Designing a minibinder for phage regulatory protein CII

The surface this binder covers is mostly helical and rich in arginine and lysine, with a histidine, some acidic side chains and small nonpolar patches among them. It belongs to phage regulatory protein CII (CP76) from Cohaesibacter, and the sequence here may be just one domain. The 63-residue minibinder lies against it using its first and third helices.

Target sequence: MTEARQYAADFYLRLRHRCRALIKTCGGIECAADLSRVSQAHIGRYGAPDGRDWMPADVIADLEKDIGEPVVSRALVQALGFEVVKLPDGRWDGDINQQLAAMFKEVGEVTHHIGECLADDGEITPDECRAHRLRKEIDDALQVLVGMKQRVKQIEEGA

Starting binder: MSKYEEYFNLENDAVELFRENKDEEEGEKILKELYKEVEEIMGDDAEFYEEILEDLWEIIKNQ

Computed backbone of the complex, before any changes:
Amino acid sequence: MTEARQYAADFYLRLRHRCRALIKTCGGIECAADLSRVSQAHIGRYGAPDGRDWMPADVIADLEKDIGEPVVSRALVQALGFEVVKLPDGRWDGDINQQLAAMFKEVGEVTHHIGECLADDGEITPDECRAHRLRKEIDDALQVLVGMKQRVKQIEEGA
Amino acid sequence: MSKYEEYFNLENDAVELFRENKDEEEGEKILKELYKEVEEIMGDDAEFYEEILEDLWEIIKNQ
């Protein structure tokens, strides 16, 4: 073998496209180069489908920081079987009752939509999952739980 | 939550659908349905992401 790879070829095509998307979202090659330590020529090669150069981790960090979205990093993390959840903005401001209500609302929405799927035909089908946007609703509940976890951490640290 | 998260979830689903349905006619039907969803998710940027899905279909159907 001339080259060792851990993923199938389509993963590396997807990773290259993620680098292209990151560059585009930063405003194009010139803008992305201005946000990083590398030249426009390097930036252009990182997004090229046939390129041999890969965007360095520190350049990914700089570009993702600028746009506030882990476009490339999410792909790397999910390929390992992990999920990325955005941490909530701001500090704990002490309204635990509103946060508990938000959690119950989000979990209740998931439970409600599952109940609707079962009431229609007694099964949860692919079309019902998409129509009720169950994965999106579950992601919303995860976001609330991450927020609560952060508040517990703040309490532990004396905030 | 973010449109990028929604698109990435769609892309993951698309890769699995393409792997399961390598017949040319079926793959094109899948692409047509995906275009509608990409347009809802990405709006003005949809064409950029639709091209990505087309590239993925081309590589996967030959695997």

All structures and binding effects described here are predicted by computation, and none is measured in a laboratory. Each variant is compared with the parent sequence, the best design so far, and its replacement is carried forward only if it improves the prediction.

1. Problem: Binder E11, on helix 1, rests against target R14 and forms salt bridges with R14 and R18. Does E11->R help or hurt predicted binding? Solution: It hurts. The variant has no reliable modelled position on the target. A likely cause is that a positive side chain now faces the arginines that glutamate attracted.

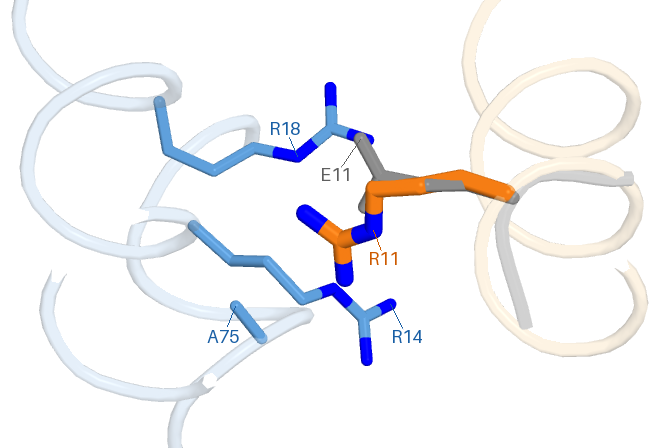
E11->R, with the variant laid onto the parent's pose, showing the old side chain in gray, the new one in orange and target R14, R18 and A75 in blue. The close-ups each come from a single predicted structure, whose polar contacts are dashed; the text counts only contacts that most of the models share.

2. Problem: Is E11->W, which replaces the same partner of target R14 and R18 with an aromatic side chain, an upgrade? Solution: No, a predicted downgrade. Again the binder cannot be placed with confidence. Tryptophan can stack against arginine, but both replacements remove the negative charge, which suggests that the salt bridges matter.

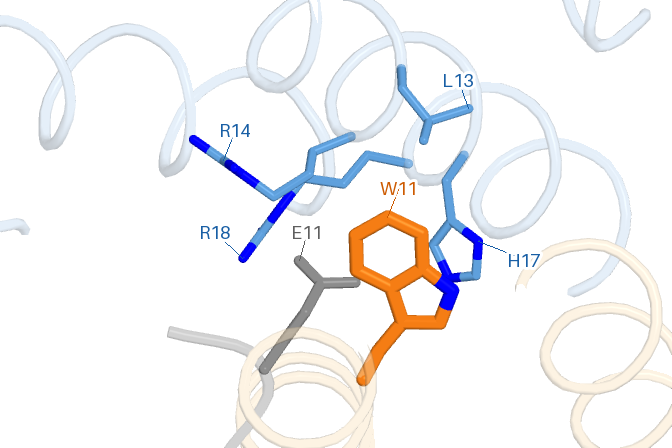
E11->W beside target L13, R14, H17 and R18.

3. Problem: Binder E6, on helix 1, only grazes target R133 and K136. Should E6->L be considered a downgrade from the parent sequence? Solution: No, the prediction is essentially a lateral move. Leucine finds no lasting contact, while binder N12 gains a hydrogen bond to target Q78. The glutamate probably contributes little to begin with.

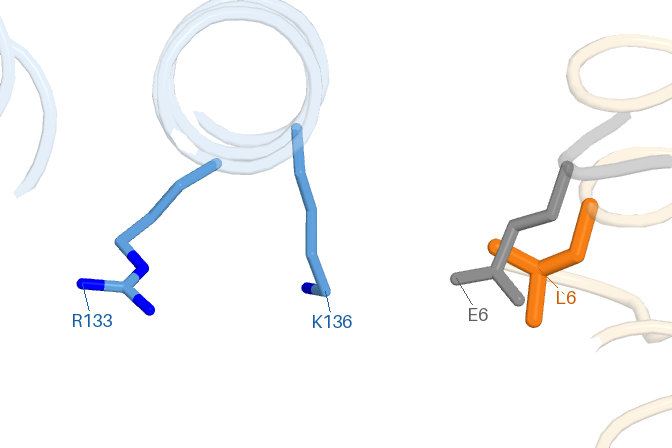
E6->L near target R133 and K136.

4. Problem: Binder S2, in the opening loop, hydrogen-bonds to target E69. Does S2->T give a stronger predicted binder, a weaker one, or no change? Solution: No change. Threonine also has a hydroxyl and keeps the bond, which probably explains the tie. Elsewhere, binder N12 gains a hydrogen bond to target Q78, and binder E5 comes near the like charge of target E69.

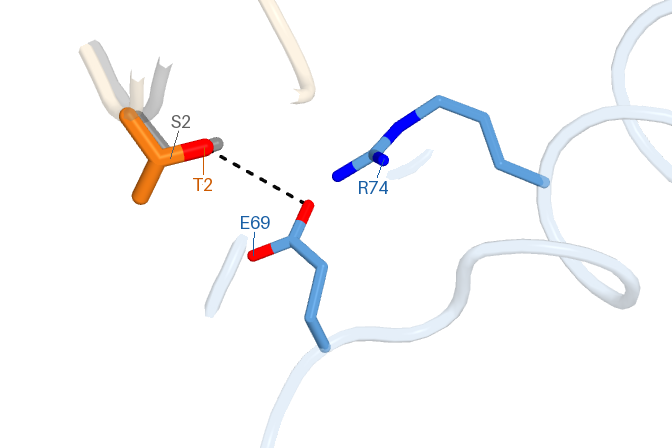
S2->T with target E69 and R74.

5. Problem: Binder E5, on helix 1, leans against target R74. Does E5->Q help or hurt predicted binding? Solution: Neither. Glutamine keeps that contact, and binder N12 again bonds to target Q78. The negative charge at position 5 appears dispensable.

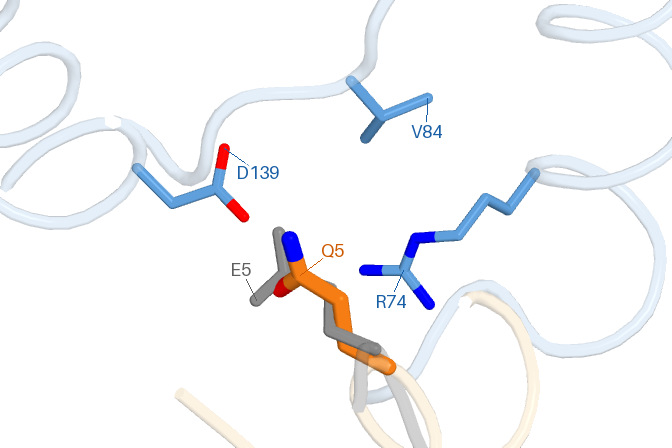
E5->Q among target R74, V84 and D139.

6. Problem: Binder Y4, near the start of helix 1, lies against target E69. Is Y4->F an upgrade? Solution: Yes, a predicted upgrade, and F4 joins the parent sequence. The ring keeps its contact with target E69 and adds T25. Shedding the hydroxyl may let it settle better in this version of the interface.

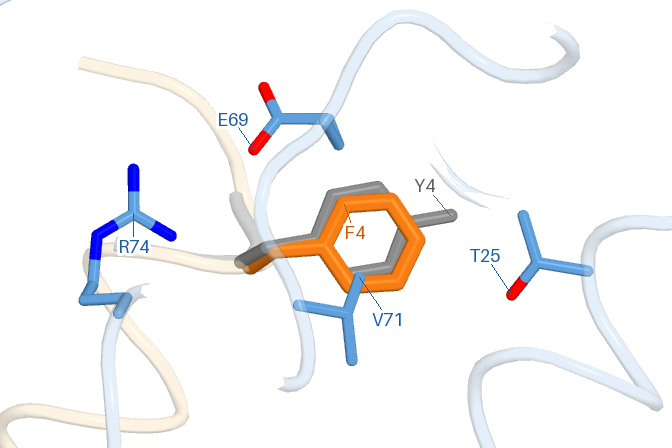
Y4->F beside target T25, E69, V71 and R74.

7. Problem: Binder F48, on helix 3, covers target R20, A21 and K24. Should F48->Y count as a downgrade? Solution: Yes, the prediction is a downgrade. Tyrosine hydrogen-bonds to target H17 and stays against R20, but leaves A21 and K24. Binder F4, D45 and Y49 also lose their packing against target E69, K24 and A21, respectively. Accommodating the hydroxyl seems to pull the ring from its seat and disturb the wider fit.

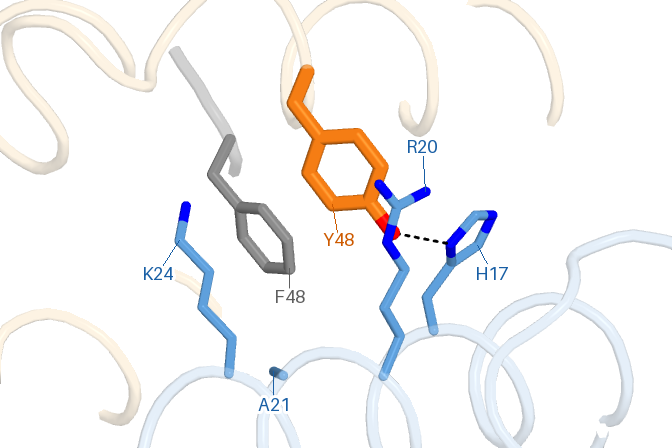
F48->Y with target H17, R20, A21 and K24.

8. Problem: F48->V puts a small, branched side chain in place of the ring over target R20, A21 and K24. Is the expected binding stronger, weaker or unchanged? Solution: Weaker. Valine only brushes target R20 and K24, and binder E5 ends up near the like charge of target D139. Being nonpolar is apparently not enough without the reach of the ring.

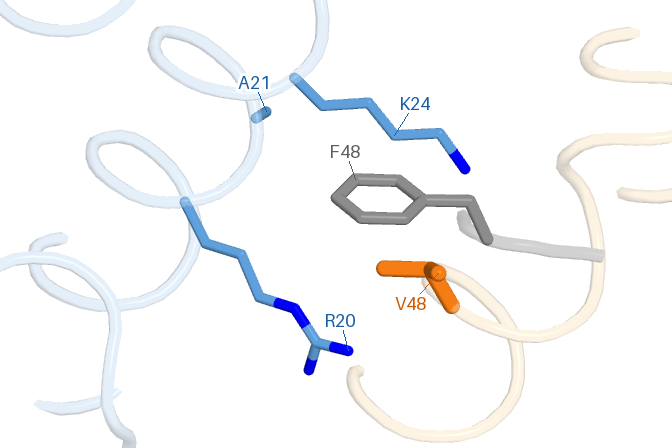
F48->V near target R20, A21 and K24.

9. Problem: Binder D45, on helix 3, sits against target K24 and forms a salt bridge with it. Does D45->E help or hurt predicted binding? Solution: It hurts. Glutamate still touches K24 but loses the salt bridge, while binder D55 gains packing against target H17. The extra carbon may carry the charge out of position, at a cost in this parent sequence.

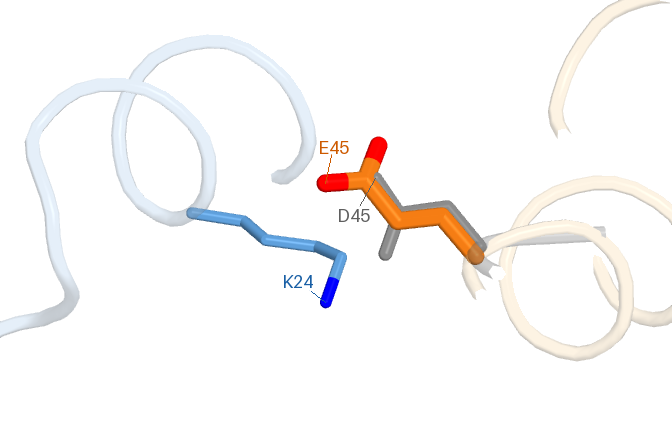
D45->E beside target K24.

10. Problem: Binder E6 makes only glancing contact with target R133 and K136. Is E6->Q an upgrade? Solution: No, more of a sidegrade in the prediction. Like leucine, glutamine finds no steady partner. With polar and nonpolar replacements both tolerated, this position looks peripheral.

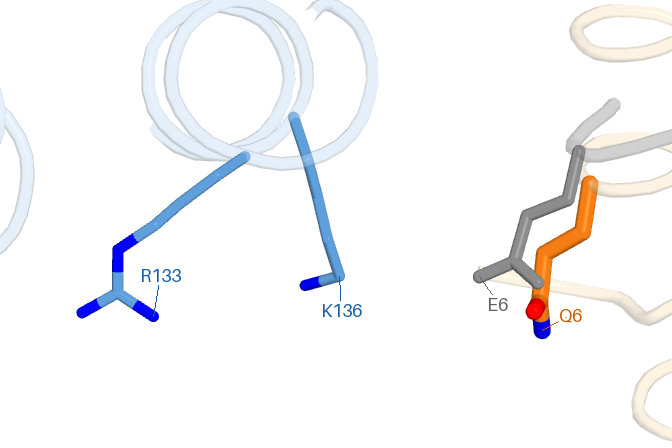
E6->Q with target R133 and K136.

11. Problem: Binder N12, on helix 1, hydrogen-bonds to target R14. Should N12->E be considered a downgrade? Solution: Yes, a computed downgrade. Glutamate hardly reaches R14, and new packing of binder N9 against target R135 and binder D55 against target H17 does not compensate. A well-placed hydrogen bond seems to be worth more than an opposite charge that fails to pair.

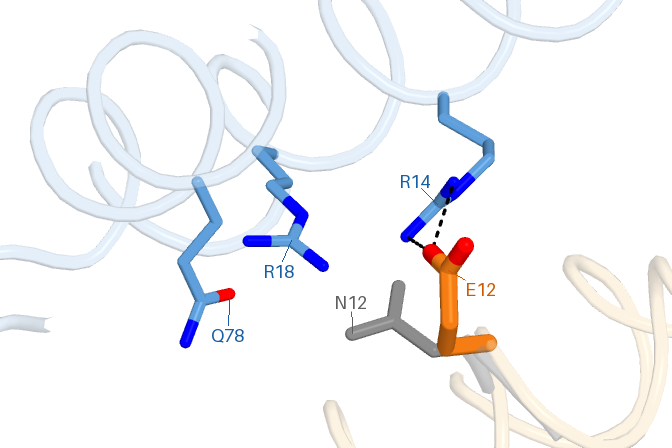
N12->E among target R14, R18 and Q78.

12. Problem: Binder I52, on helix 3, rests on target H17. Does I52->H make a stronger predicted binder, a weaker one, or no difference? Solution: A stronger one, and H52 enters the parent sequence. Histidine contacts target L13 and R14 as well as H17. Binder F48 and Y49 now press against H17 too, and the F48 backbone hydrogen-bonds to it, although binder D55 loses its own bond there. The flat, polar ring may suit this partly charged patch and let helix 3 fit more closely.

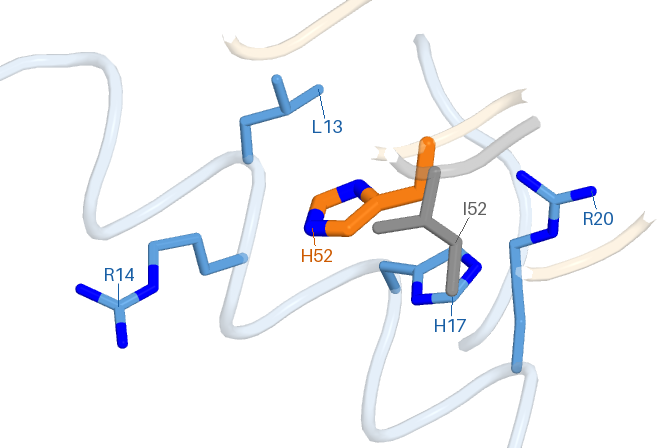
I52->H beside target L13, R14, H17 and R20.

13. Problem: Binder F4 now touches target T25, E69 and V71. Does restoring tyrosine with F4->Y help or hurt predicted binding? Solution: Neither, so F4 stays. Tyrosine lies against target T25 and E69 and hydrogen-bonds to T25, perhaps offsetting the lost V71 contact. Phenylalanine's earlier advantage seems to depend on the rest of the interface.

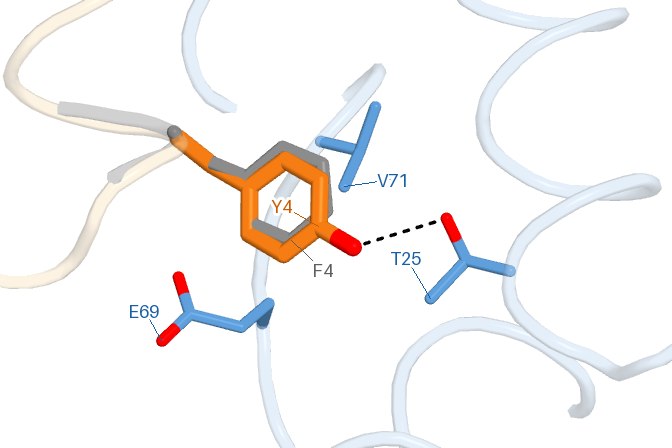
F4->Y with target T25, E69 and V71.

14. Problem: Binder D45 still touches target K24 and forms a salt bridge with it. With H52 in the binder, is D45->E an upgrade? Solution: No, a predicted sidegrade. Glutamate again keeps the packing and loses the bridge, and binder Y49 leaves target A21. The contacts do not explain why the replacement is tolerated this time.

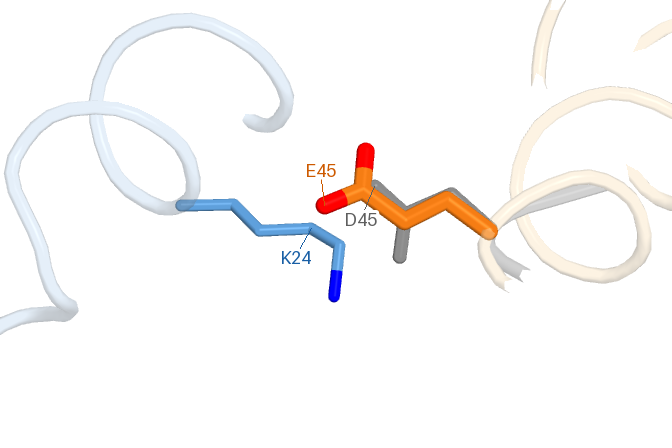
D45->E next to target K24.

15. Problem: Binder L56, on helix 3, nestles against target D10, L13 and R14. Should L56->K count as a downgrade? Solution: Yes, and the predicted loss is large. Lysine forms a salt bridge with target D10 and a hydrogen bond to its backbone, but sits close to positive R14. Binder V15 loses contact with target R14, as do binder I59 and I60 with target D10. Repulsion and lost nonpolar packing probably outweigh the new bonds.

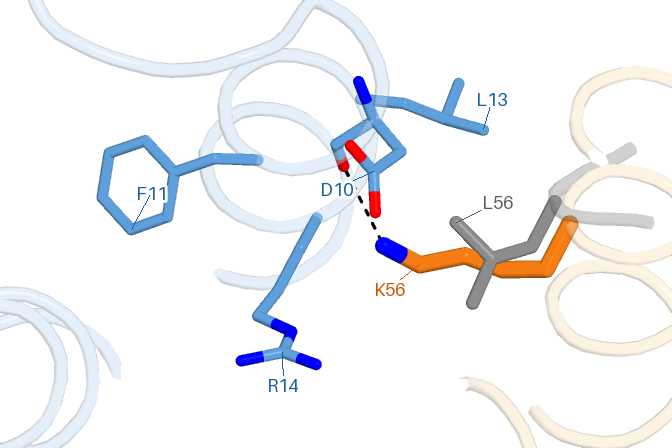
L56->K among target D10, F11, L13 and R14.

16. Problem: Binder I59, late in helix 3, contacts target A9 and D10. Is expected binding with I59->R stronger, weaker or unchanged? Solution: Unchanged. Arginine lies along target D10 and L13 without forming a salt bridge. Its long hydrocarbon stem may stand in for isoleucine.

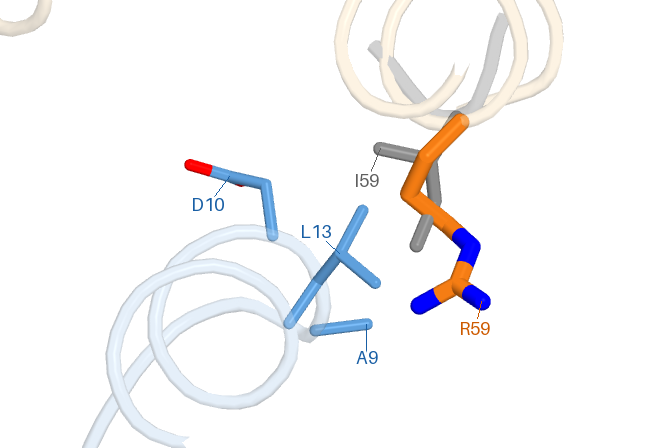
I59->R near target A9, D10 and L13.

17. Problem: In the current parent sequence, binder E5 both touches target R74 and forms a salt bridge with it. Does E5->R help or hurt predicted binding? Solution: Neither. Arginine instead rests on target D139 and forms salt bridges with D139 and D140, close to positive K136. Binder M1 loses its contacts with target K136 and D139. The gains and losses plausibly cancel.

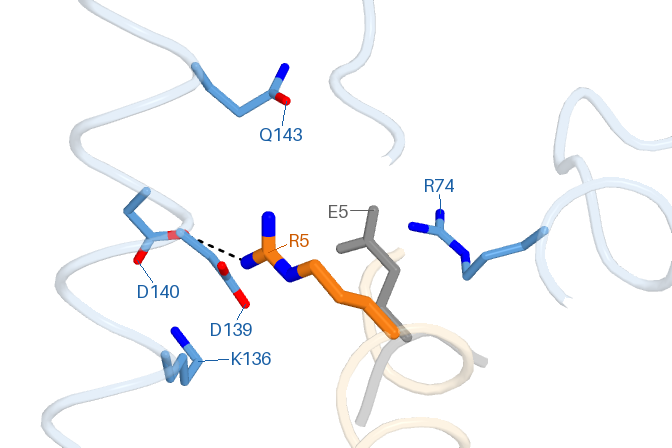
E5->R with target R74, K136, D139, D140 and Q143.

18. Problem: Binder F48 now spans target H17, R20, A21 and K24, with a backbone hydrogen bond to H17. Is F48->G an upgrade? Solution: No, a large predicted downgrade. Glycine scarcely meets H17. Binder F4 shifts from target E69 and V71 to A21, binder D45 loses its packing against target K24, and binder R19 approaches the like charge of target R14. Removing the ring probably leaves a gap, and glycine may also loosen the helix.

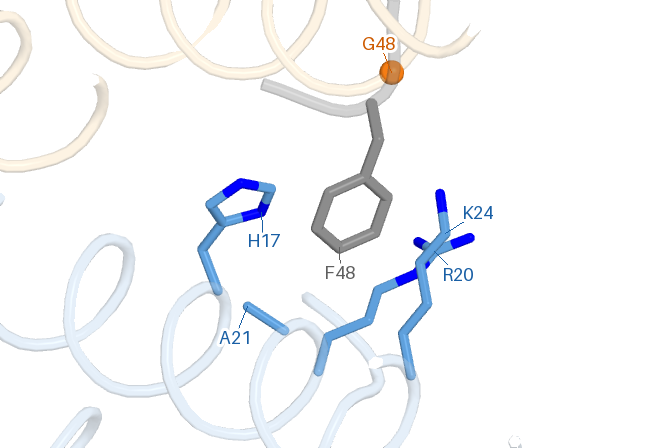
F48->G beside target H17, R20, A21 and K24.

19. Problem: Binder F8, on helix 1, lies against target R18 and V71. Should F8->D be considered a downgrade? Solution: No, it is a predicted upgrade, and D8 is kept. Aspartate touches target R18 and R74 and forms salt bridges with both. Binder F4 gives up target T25, and binder E5 loses its bridge to R74. A site flanked by arginines appears to gain more from a compact negative charge than from an aromatic ring.

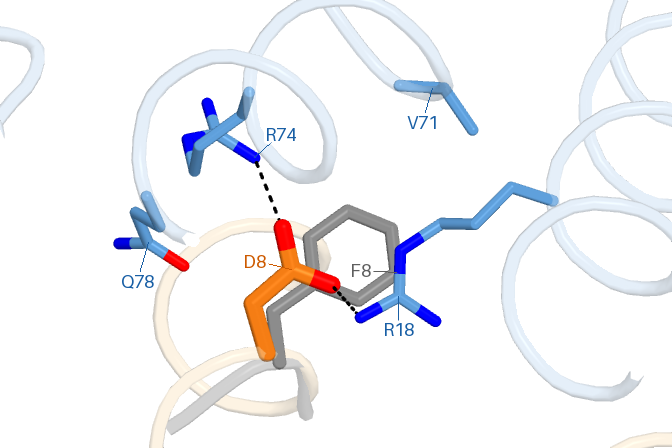
F8->D among target R18, V71, R74 and Q78.

The best design overall carries Y4->F + F8->D + I52->H. It is predicted to be far better than the starting binder, and its interface is modelled with confidence.

Final binder: MSKFEEYDNLENDAVELFRENKDEEEGEKILKELYKEVEEIMGDDAEFYEEHLEDLWEIIKNQ

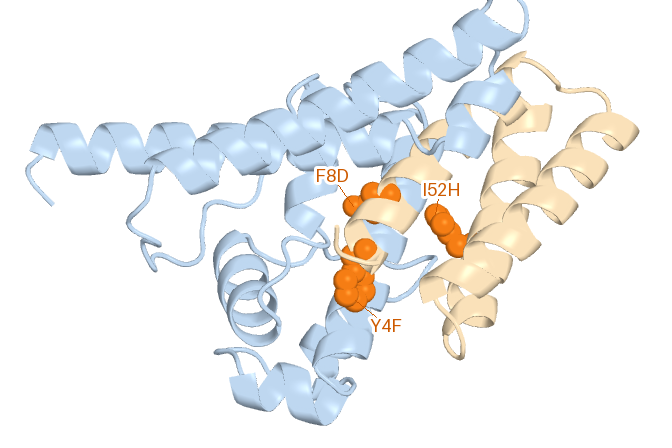
The final complex, with the target in pale blue, the binder in pale orange and the side chains that differ from the start as orange spheres.

What does this target want from a binder? Along helix 1, the predictions favor well-placed acids facing the target's arginines: binder D8 pairs with target R18 and R74, and binder E11 with target R14 and R18. Adding acid is not a general recipe, since binder position 12 does better as asparagine, hydrogen-bonded to target R14, than as glutamate.

Along helix 3, the predictions favor close packing: phenylalanine at binder position 48 over target H17, R20, A21 and K24, histidine at 52 against target L13, R14 and H17, and leucine at 56 beside target D10 and R14. Binder F4 and D45 are reasonable choices, though each beats its alternative in only one of two backgrounds. Binder positions 2, 5, 6 and 59 tolerate the replacements tried without benefiting from them.

The predictions argue against giving up the acid at binder position 11, and against shrinking the side chain at 48 or adding a hydroxyl to its ring. The largest predicted losses come from glycine at 48 and lysine at 56, where even a new salt bridge does not make up for replacing the leucine.